Designing a minibinder against a succinylglutamate desuccinylase/aspartoacylase family protein

The chemical problem at this site is that greasy side chains, including a tryptophan, a leucine and a phenylalanine, lie among charged residues and polar loop backbone. A binder has to cover the former without stranding the latter away from water. The target was a succinylglutamate desuccinylase/aspartoacylase family protein from Enterobacterales. All structures and binding outcomes here were computed, not measured.

Target sequence: MRNLFAPSLINTASQPADPSLQVFIPAGGNLLSPGDGWFEPVVEIGDEVQAGDLAGWLHRLSEPEAIPQAIHFKVKGRVYSQRTFGATSQGNSLAVLVQNLSNKERS

Starting binder: MEELKKEYRKLYKEYKKVLKKVEASGALPAPGEEAPPDNPLVMKLNYIRNELIKLRRKILKAKKESN

A model of the two together, with the target as the first chain:
């Protein structure tokens, strides 16, 4: 017999929730590393960012003279997740942004 | 300057060795997951990374002064 009070589905699927509580990943919201190195983030999960804001610094550790490369967000959003282990390869996700569904409807 | 770069490259080789050990141990987190904070190999990797960044600052300072 199934439990009538299974909370995981009630909170995410069965309620006519305020659209501002639902989120999506916008196009460009998965920030990818352009190469190998160590990523130093300058934002935290939950931060609101704009397109062009600094996301962090990619340190090309294989290159003794390379200055850190600035990595910028491509779209606005809220930081949903970010890479906590800084060693990265090209194409690895550095951060994932989300937007509220109400914001999508407005734009 | 060349002495600093030589030291840097030696330390980077050690960084790569420790990174391979972290990868082989299964301690490398998936994207979006946290690294184990107490793992000795991860701590050593982070220490070497910080030393590499310090050495690069010295190299870049020396390069700027030579210009």
């Amino acid at each position: 017999m199934r439990n009538l009070f299974a909370p995981s589905l009630i909170n995410t699927a069965s309620q006519p929730a305020d659209p501002s509580l639902q989120v999506f990943i916008p196009a460009g919201g998965n920030l990818l590393s352009p190469g190998d190195g160590w990523f130093e983030p300058v934002v935290e999960i939950g931060d609101e960012v704009q397109a062009g804001d600094l996301a962090g610094w990619l340190h090309r550790l294989s290159e003794p003279e390379a200055i850190p490369q600035a990595i910028h967000f491509k779209v606005k959003g809220r930081v949903y997740s970010q890479r906590t282990f800084g060693a990265t390869s090209q194409g690895n996700s550095l951060a994932v942004l989300v937007q509220n569904l109400s914001n999508k409807e407005r734009s | 300057m060349e002495e600093l770069k030589k030291e840097y490259r030696k330390l980077y080789k050690e960084y790569k060795k420790v990174l391979k050990k972290v990868e082989a141990s299964g301690a490398l987190p998936a994207p979006g997951e946290e690294a184990p904070p107490d793992n000795p190999l991860v701590m050593k990797l982070n220490y070497i990374r910080n030393e590499l960044i310090k050495l690069r600052r010295k190299i870049l300072k020396a390069k700027k002064e030579s210009n």

The binder had 67 residues, forming two helices joined by a loop. Tyrosines on its first helix lay against target Leu61, residues in and near its loop surrounded target Phe85, and its second helix reached target Trp38, His59 and Glu65. Each variant was made from, and compared with, the best design so far, called the reference.

L28M, in the binder loop, left predicted binding essentially unchanged. Methionine rested against target Phe85 as leucine had, suggesting that either flexible hydrophobic side chain could cover this part of the ring. The starting design remained the reference.

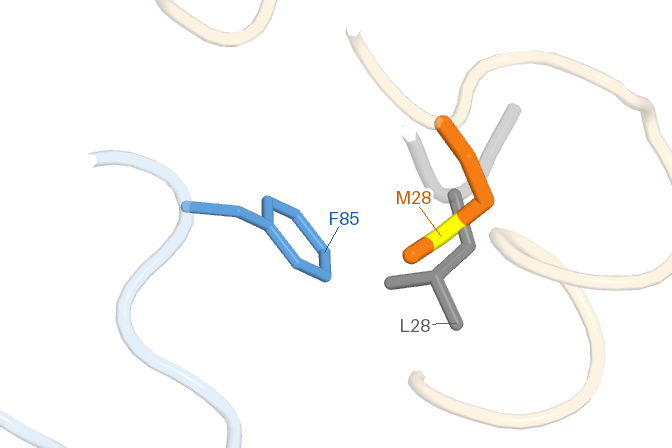
L28M beside target Phe85, with the old side chain in gray, the new one in orange and target residues in blue. In every panel, a dashed line is a polar contact in that particular model; the text counts only contacts that most of the models share.

The variant combining Y8W, R49V and I59T was predicted to bind more weakly. Binder Trp8, on the first helix, kept the hydrogen bond to the backbone of target Leu61. On the second helix, Val49 still touched target Trp38 and Thr59 stayed peripheral. Binder Ile53 lost its contact with Trp38 while Asn46 gained one, so the packing may have shifted unfavorably, but no single mutation can be blamed.

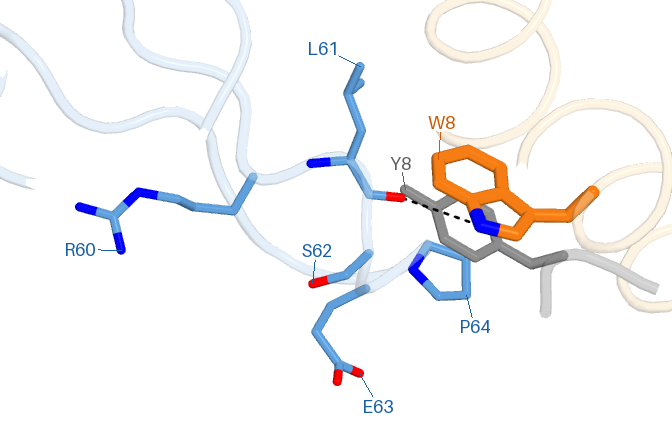
Y8W beside target Arg60, Leu61, Ser62, Glu63 and Pro64.

With K63Y, near the end of the second helix, the modelled interface deteriorated. Binder Lys63 had formed a salt bridge with target Glu65, which a neutral tyrosine cannot do. Losing that pairing is a plausible cause, although the variant could not be placed reliably on the target.

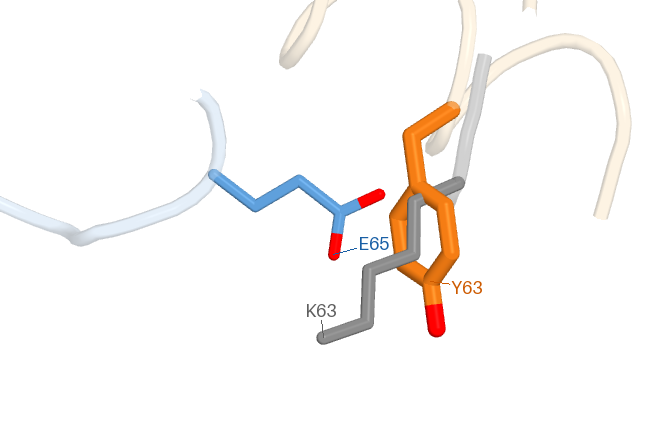
K63Y beside target Glu65.

Y15V together with R56I sharply reduced predicted binding. Binder Tyr15 had covered target Leu61, while Arg56 had hydrogen-bonded to target His59 and the backbone of Ala66. Valine has less reach than tyrosine, and isoleucine's side chain cannot hydrogen-bond. Either loss could matter, and there was no dependable model of the new contacts.

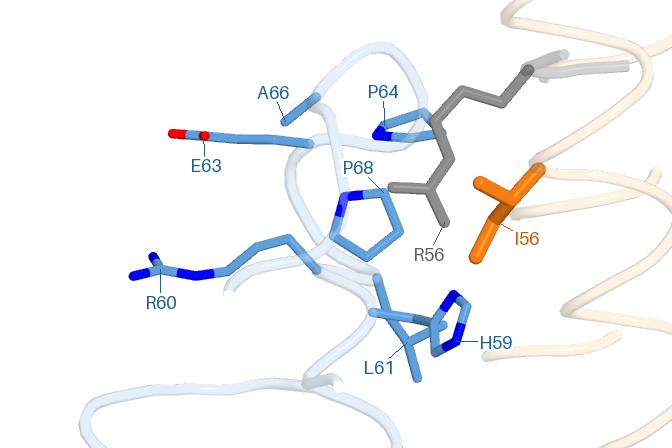
R56I with target residues including His59, Pro64 and Ala66.

Next came Y8I, L28Y and R49M, a combination predicted to bind much more weakly. The original residues had touched target Leu61, Phe85 and Trp38, respectively, so several patches were altered at once. Isoleucine could not have supplied the side-chain hydrogen bond of binder Tyr8, but the binding geometry was too uncertain to say more.

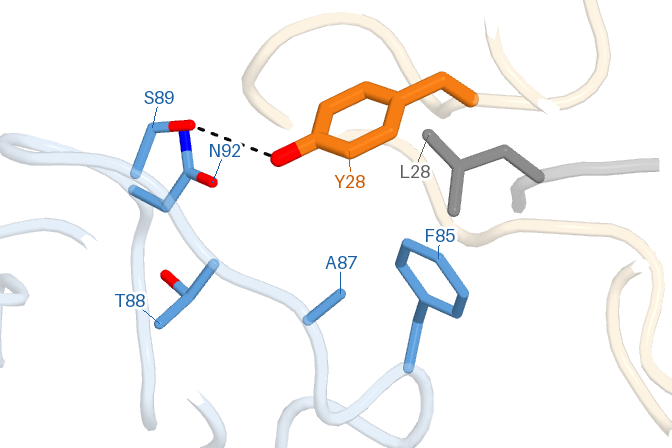
L28Y with target Phe85, Ala87 and their neighbors.

The modelled interface deteriorated badly with Y12L, Y47K and R56H. Binder Tyr12 had lain against target Leu61 and Ser62, whereas Tyr47 had no consistent partner. Leucine may have covered less of that target loop, and histidine may have been unable to reproduce the hydrogen bonds of binder Arg56. Without a trustworthy arrangement of the complex, both ideas are tentative.

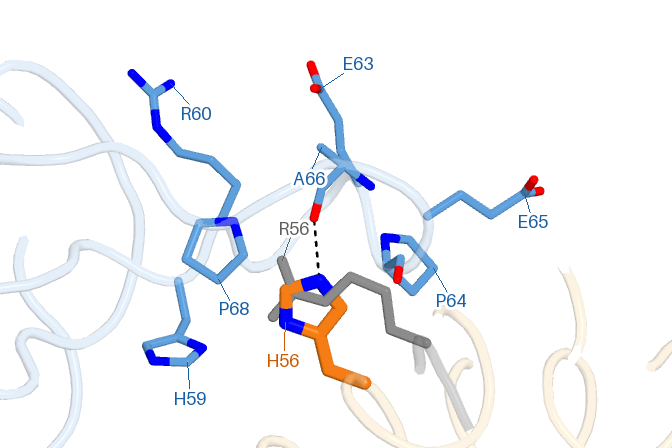
R56H with target residues including His59, Glu63, Pro64 and Ala66.

P31F, in the binder loop, improved predicted binding. Proline had made no lasting contact, but phenylalanine settled against target Ser81, Gln82 and Arg83 and the stretch from Ser93 to Val96. The ring probably helped by burying this largely strand-built surface. As the only mutation, it earned the credit, and this variant became the reference.

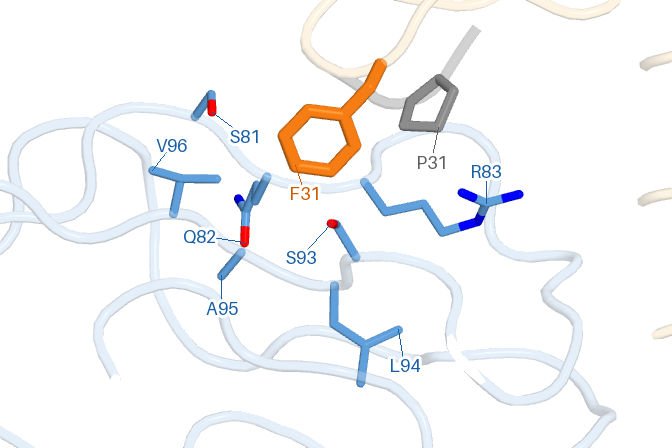
P31F with target Ser81 to Arg83 and Ser93 to Val96.

Adding E34H in the loop and I59M on the second helix reduced predicted binding. Binder His34 and Met59 made fuller contact with target Thr84 and Pro64, respectively, than the old residues had, while binder Arg56 lost a contact with target Pro68. That loss may have contributed, but the contacts offer no clear explanation.

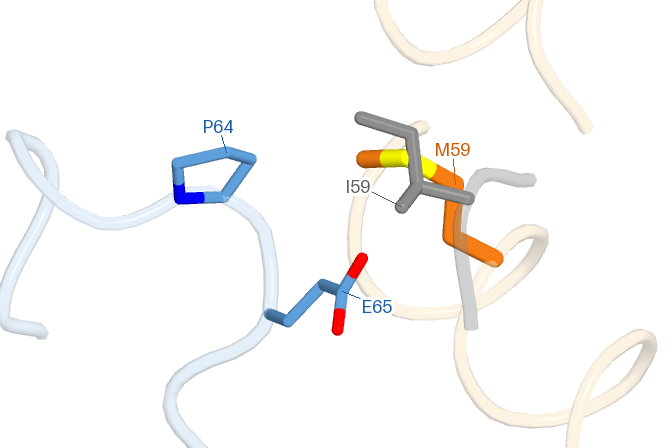
I59M beside target Pro64 and Glu65.

A variant carrying F31V and K63R was predicted to bind more weakly. Binder Val31 still reached target Ser81, Gln82 and Ser93, but no longer Arg83 or Leu94 to Val96. Binder Arg63 preserved the salt bridge to target Glu65, and Gly32 gained a backbone hydrogen bond to target Gln82. The smaller side chain at position 31 is therefore the likelier cause.

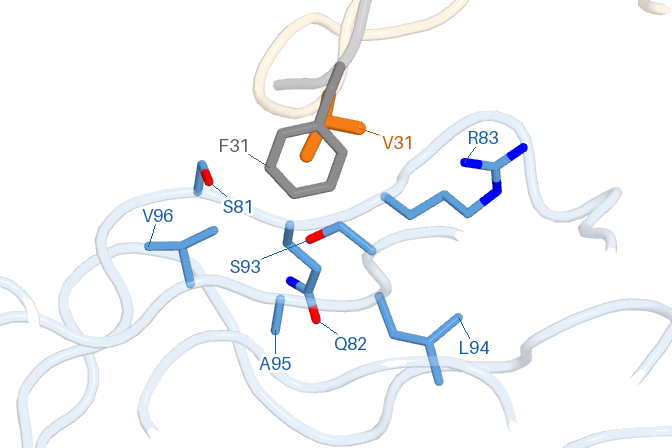
F31V with target Ser81 to Arg83 and Ser93 to Val96.

Predicted binding fell steeply with L19W, F31Y and I59D, and no reliable placement emerged. Tryptophan added bulk where binder Leu19 had met target Phe85, tyrosine added a hydroxyl to the closely packed ring at position 31, and aspartate put a negative charge near target Glu65. Crowding, burial of a polar group and repulsion are all possible explanations.

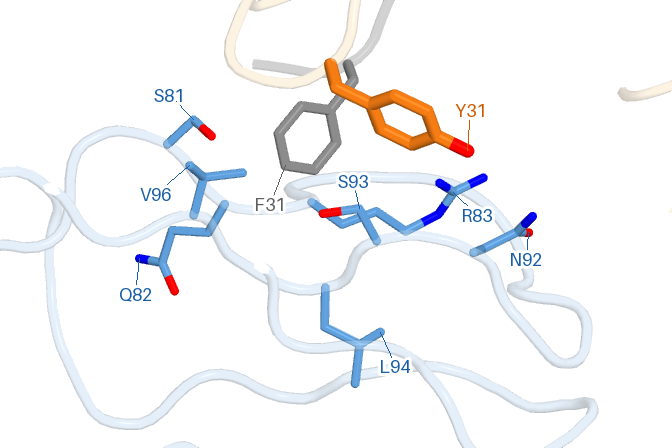
F31Y with target residues including Ser81, Gln82, Ser93 and Val96.

With E34R, L45A and K54R, the modelled interface improved. Binder Ala45 still touched target Phe85, and its second-helix neighbors Val42 and Asn46 now joined in, suggesting that a smaller side chain let the helix approach the ring. Binder Arg34 only grazed the target, Arg54 had no steady partner, and Glu33 lost its backbone hydrogen bond to target Thr84. The individual effects were not separated, and all three mutations were carried forward.

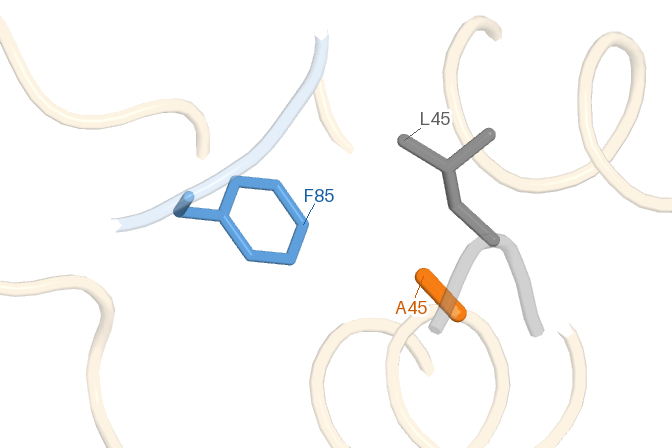
L45A beside target Phe85.

The pair R9Y and R56Q gave a variant predicted to bind more tightly. Binder Tyr9 leaned on target Pro64, where arginine had made no stable contact. Binder Gln56 exchanged the old hydrogen bonds to target His59 and Ala66 for bonds to the backbone of Arg60 and Glu63, and binder Leu60 picked up target Ile67. Aromatic rings suit proline and amides suit exposed backbone, so either mutation could have helped. Both entered the reference.

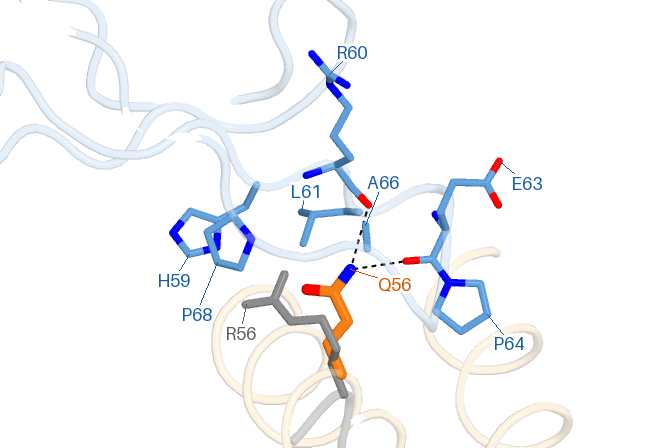
R56Q with target residues including His59, Arg60, Glu63 and Pro64.

Y15E with N46R greatly reduced predicted binding. Binder Glu15 scarcely reached target Leu61, which tyrosine had covered, while Arg46 kept the contact with target Phe85. Replacing an aromatic ring with a carboxylate beside a leucine looks costly, although a new charge next to Phe85 may also have hurt.

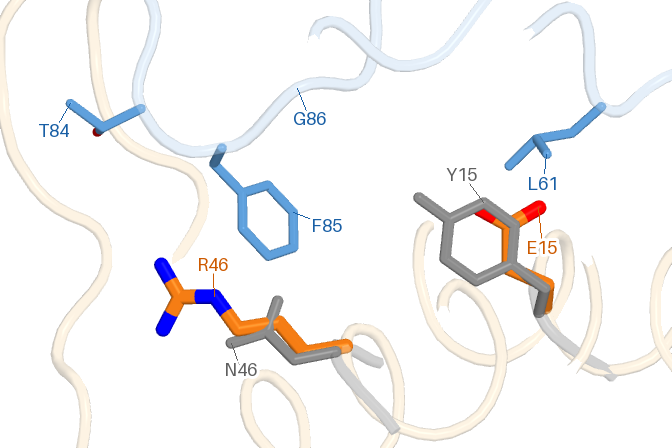
N46R and Y15E with target Leu61, Thr84, Phe85 and Gly86.

After E65A, near the binder's C-terminus, predicted binding was about the same. Neither the binder's own Glu65 nor its replacement engaged the target consistently, which fits a neutral result. The mutation was not kept.

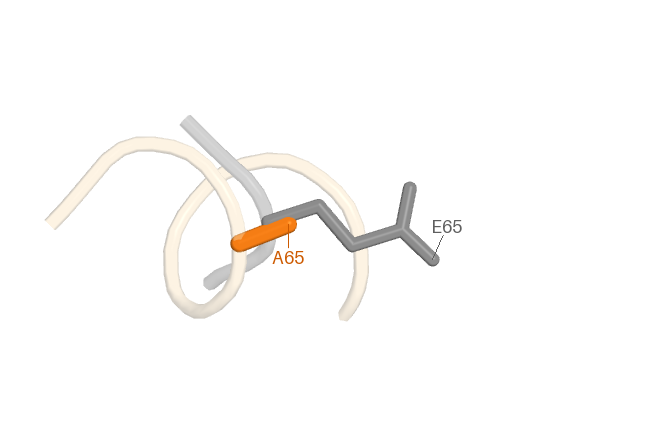
E65A on the binder, with no target residue close enough to be drawn.

Combining Y9R, Y15F and E65A made the modelled interface deteriorate. Binder Arg9 only brushed target Pro64, where tyrosine had packed. Binder Phe15 kept target Leu61 and added Trp38, but binder Ile53 lost its contact with that tryptophan. Since E65A had been neutral alone, the cost probably came from losing the ring at position 9, the hydroxyl at position 15, or both.

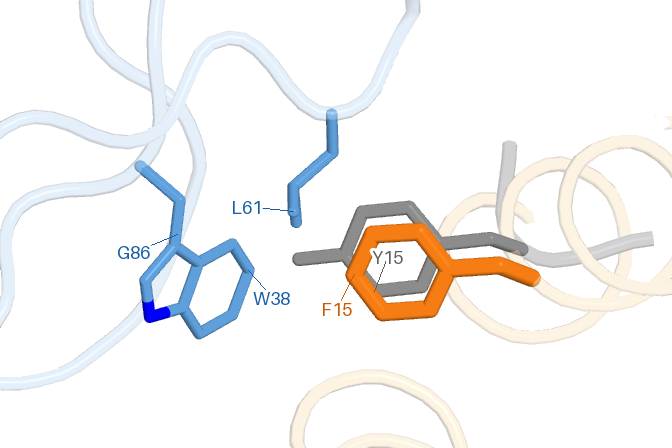
Y15F with target Trp38, Leu61 and Gly86.

R49A, on the second helix, made little difference to predicted binding. Alanine still touched target Trp38, so the long, charged arginine appeared dispensable. Other contacts were reshuffled, perhaps cancelling out: binder Tyr15 replaced Ile53 against Trp38, and binder Ala35 left target Phe85 but gained a backbone hydrogen bond to Thr84. The reference kept Arg49.

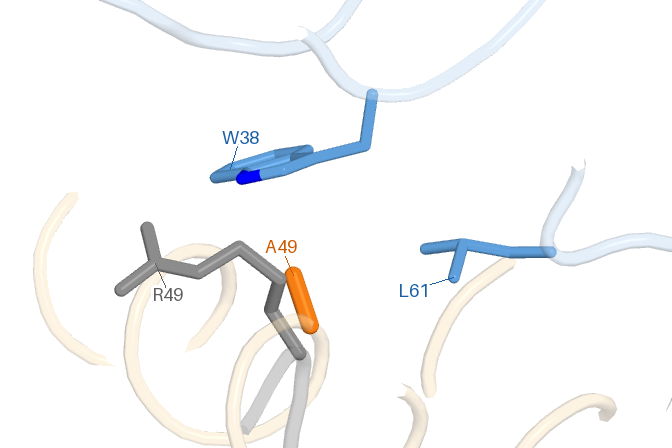
R49A with target Trp38 and Leu61.

The variant with Y12G and A35R was predicted to bind far more weakly. Binder Gly12 gave up the packing against target Leu61 and Ser62, and Arg35 in the loop lost alanine's contact with target Phe85. Glycine may also have destabilized the first helix. A restored backbone hydrogen bond from binder Glu33 to target Thr84 evidently did not compensate.

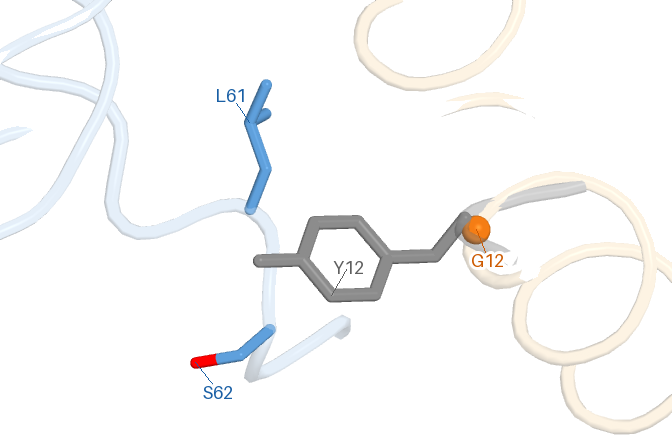
Y12G beside target Leu61 and Ser62.

The best design overall carried R9Y, P31F, E34R, L45A, K54R and R56Q. It was predicted to bind far more tightly than the start, and its interface was modelled with confidence.

Final binder: MEELKKEYYKLYKEYKKVLKKVEASGALPAFGERAPPDNPLVMKANYIRNELIRLQRKILKAKKESN

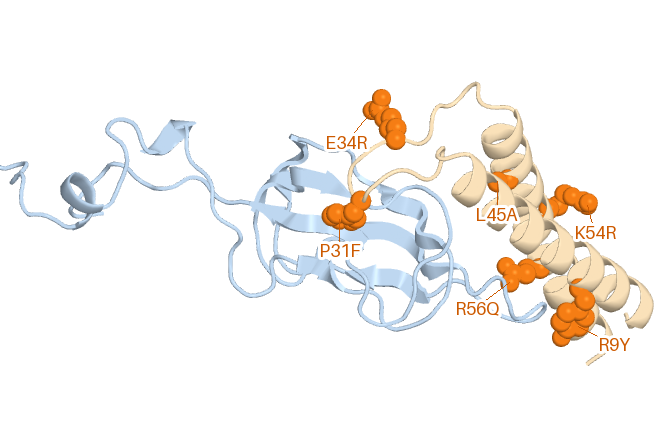
The final complex, with the target in pale blue, the binder in pale orange and side chains that differ from the start as orange spheres.

For this target, the predictions favor aromatic cover in two places. One is phenylalanine at binder position 31, against target Ser81 to Arg83 and Ser93 to Val96, the only gain traced to a single mutation. The other is the row of binder tyrosines at 8, 9, 12 and 15, along target Leu61 to Pro64. Around target Phe85, they favor a mostly nonpolar cradle from binder positions 19, 22, 28, 29, 35 and 42, with a small residue at 45. The preferred polar partners are glutamine at binder position 56, for the target's loop backbone, and a positive charge at 63, for target Glu65.

Binder positions 28, 49 and 65 tolerated methionine, alanine and alanine, respectively. The predictions argue against removing the charge at 63 and, with the caution that these mutations came in groups, against shrinking or charging the first-helix tyrosines, putting valine or tyrosine at 31, or putting isoleucine or histidine at 56.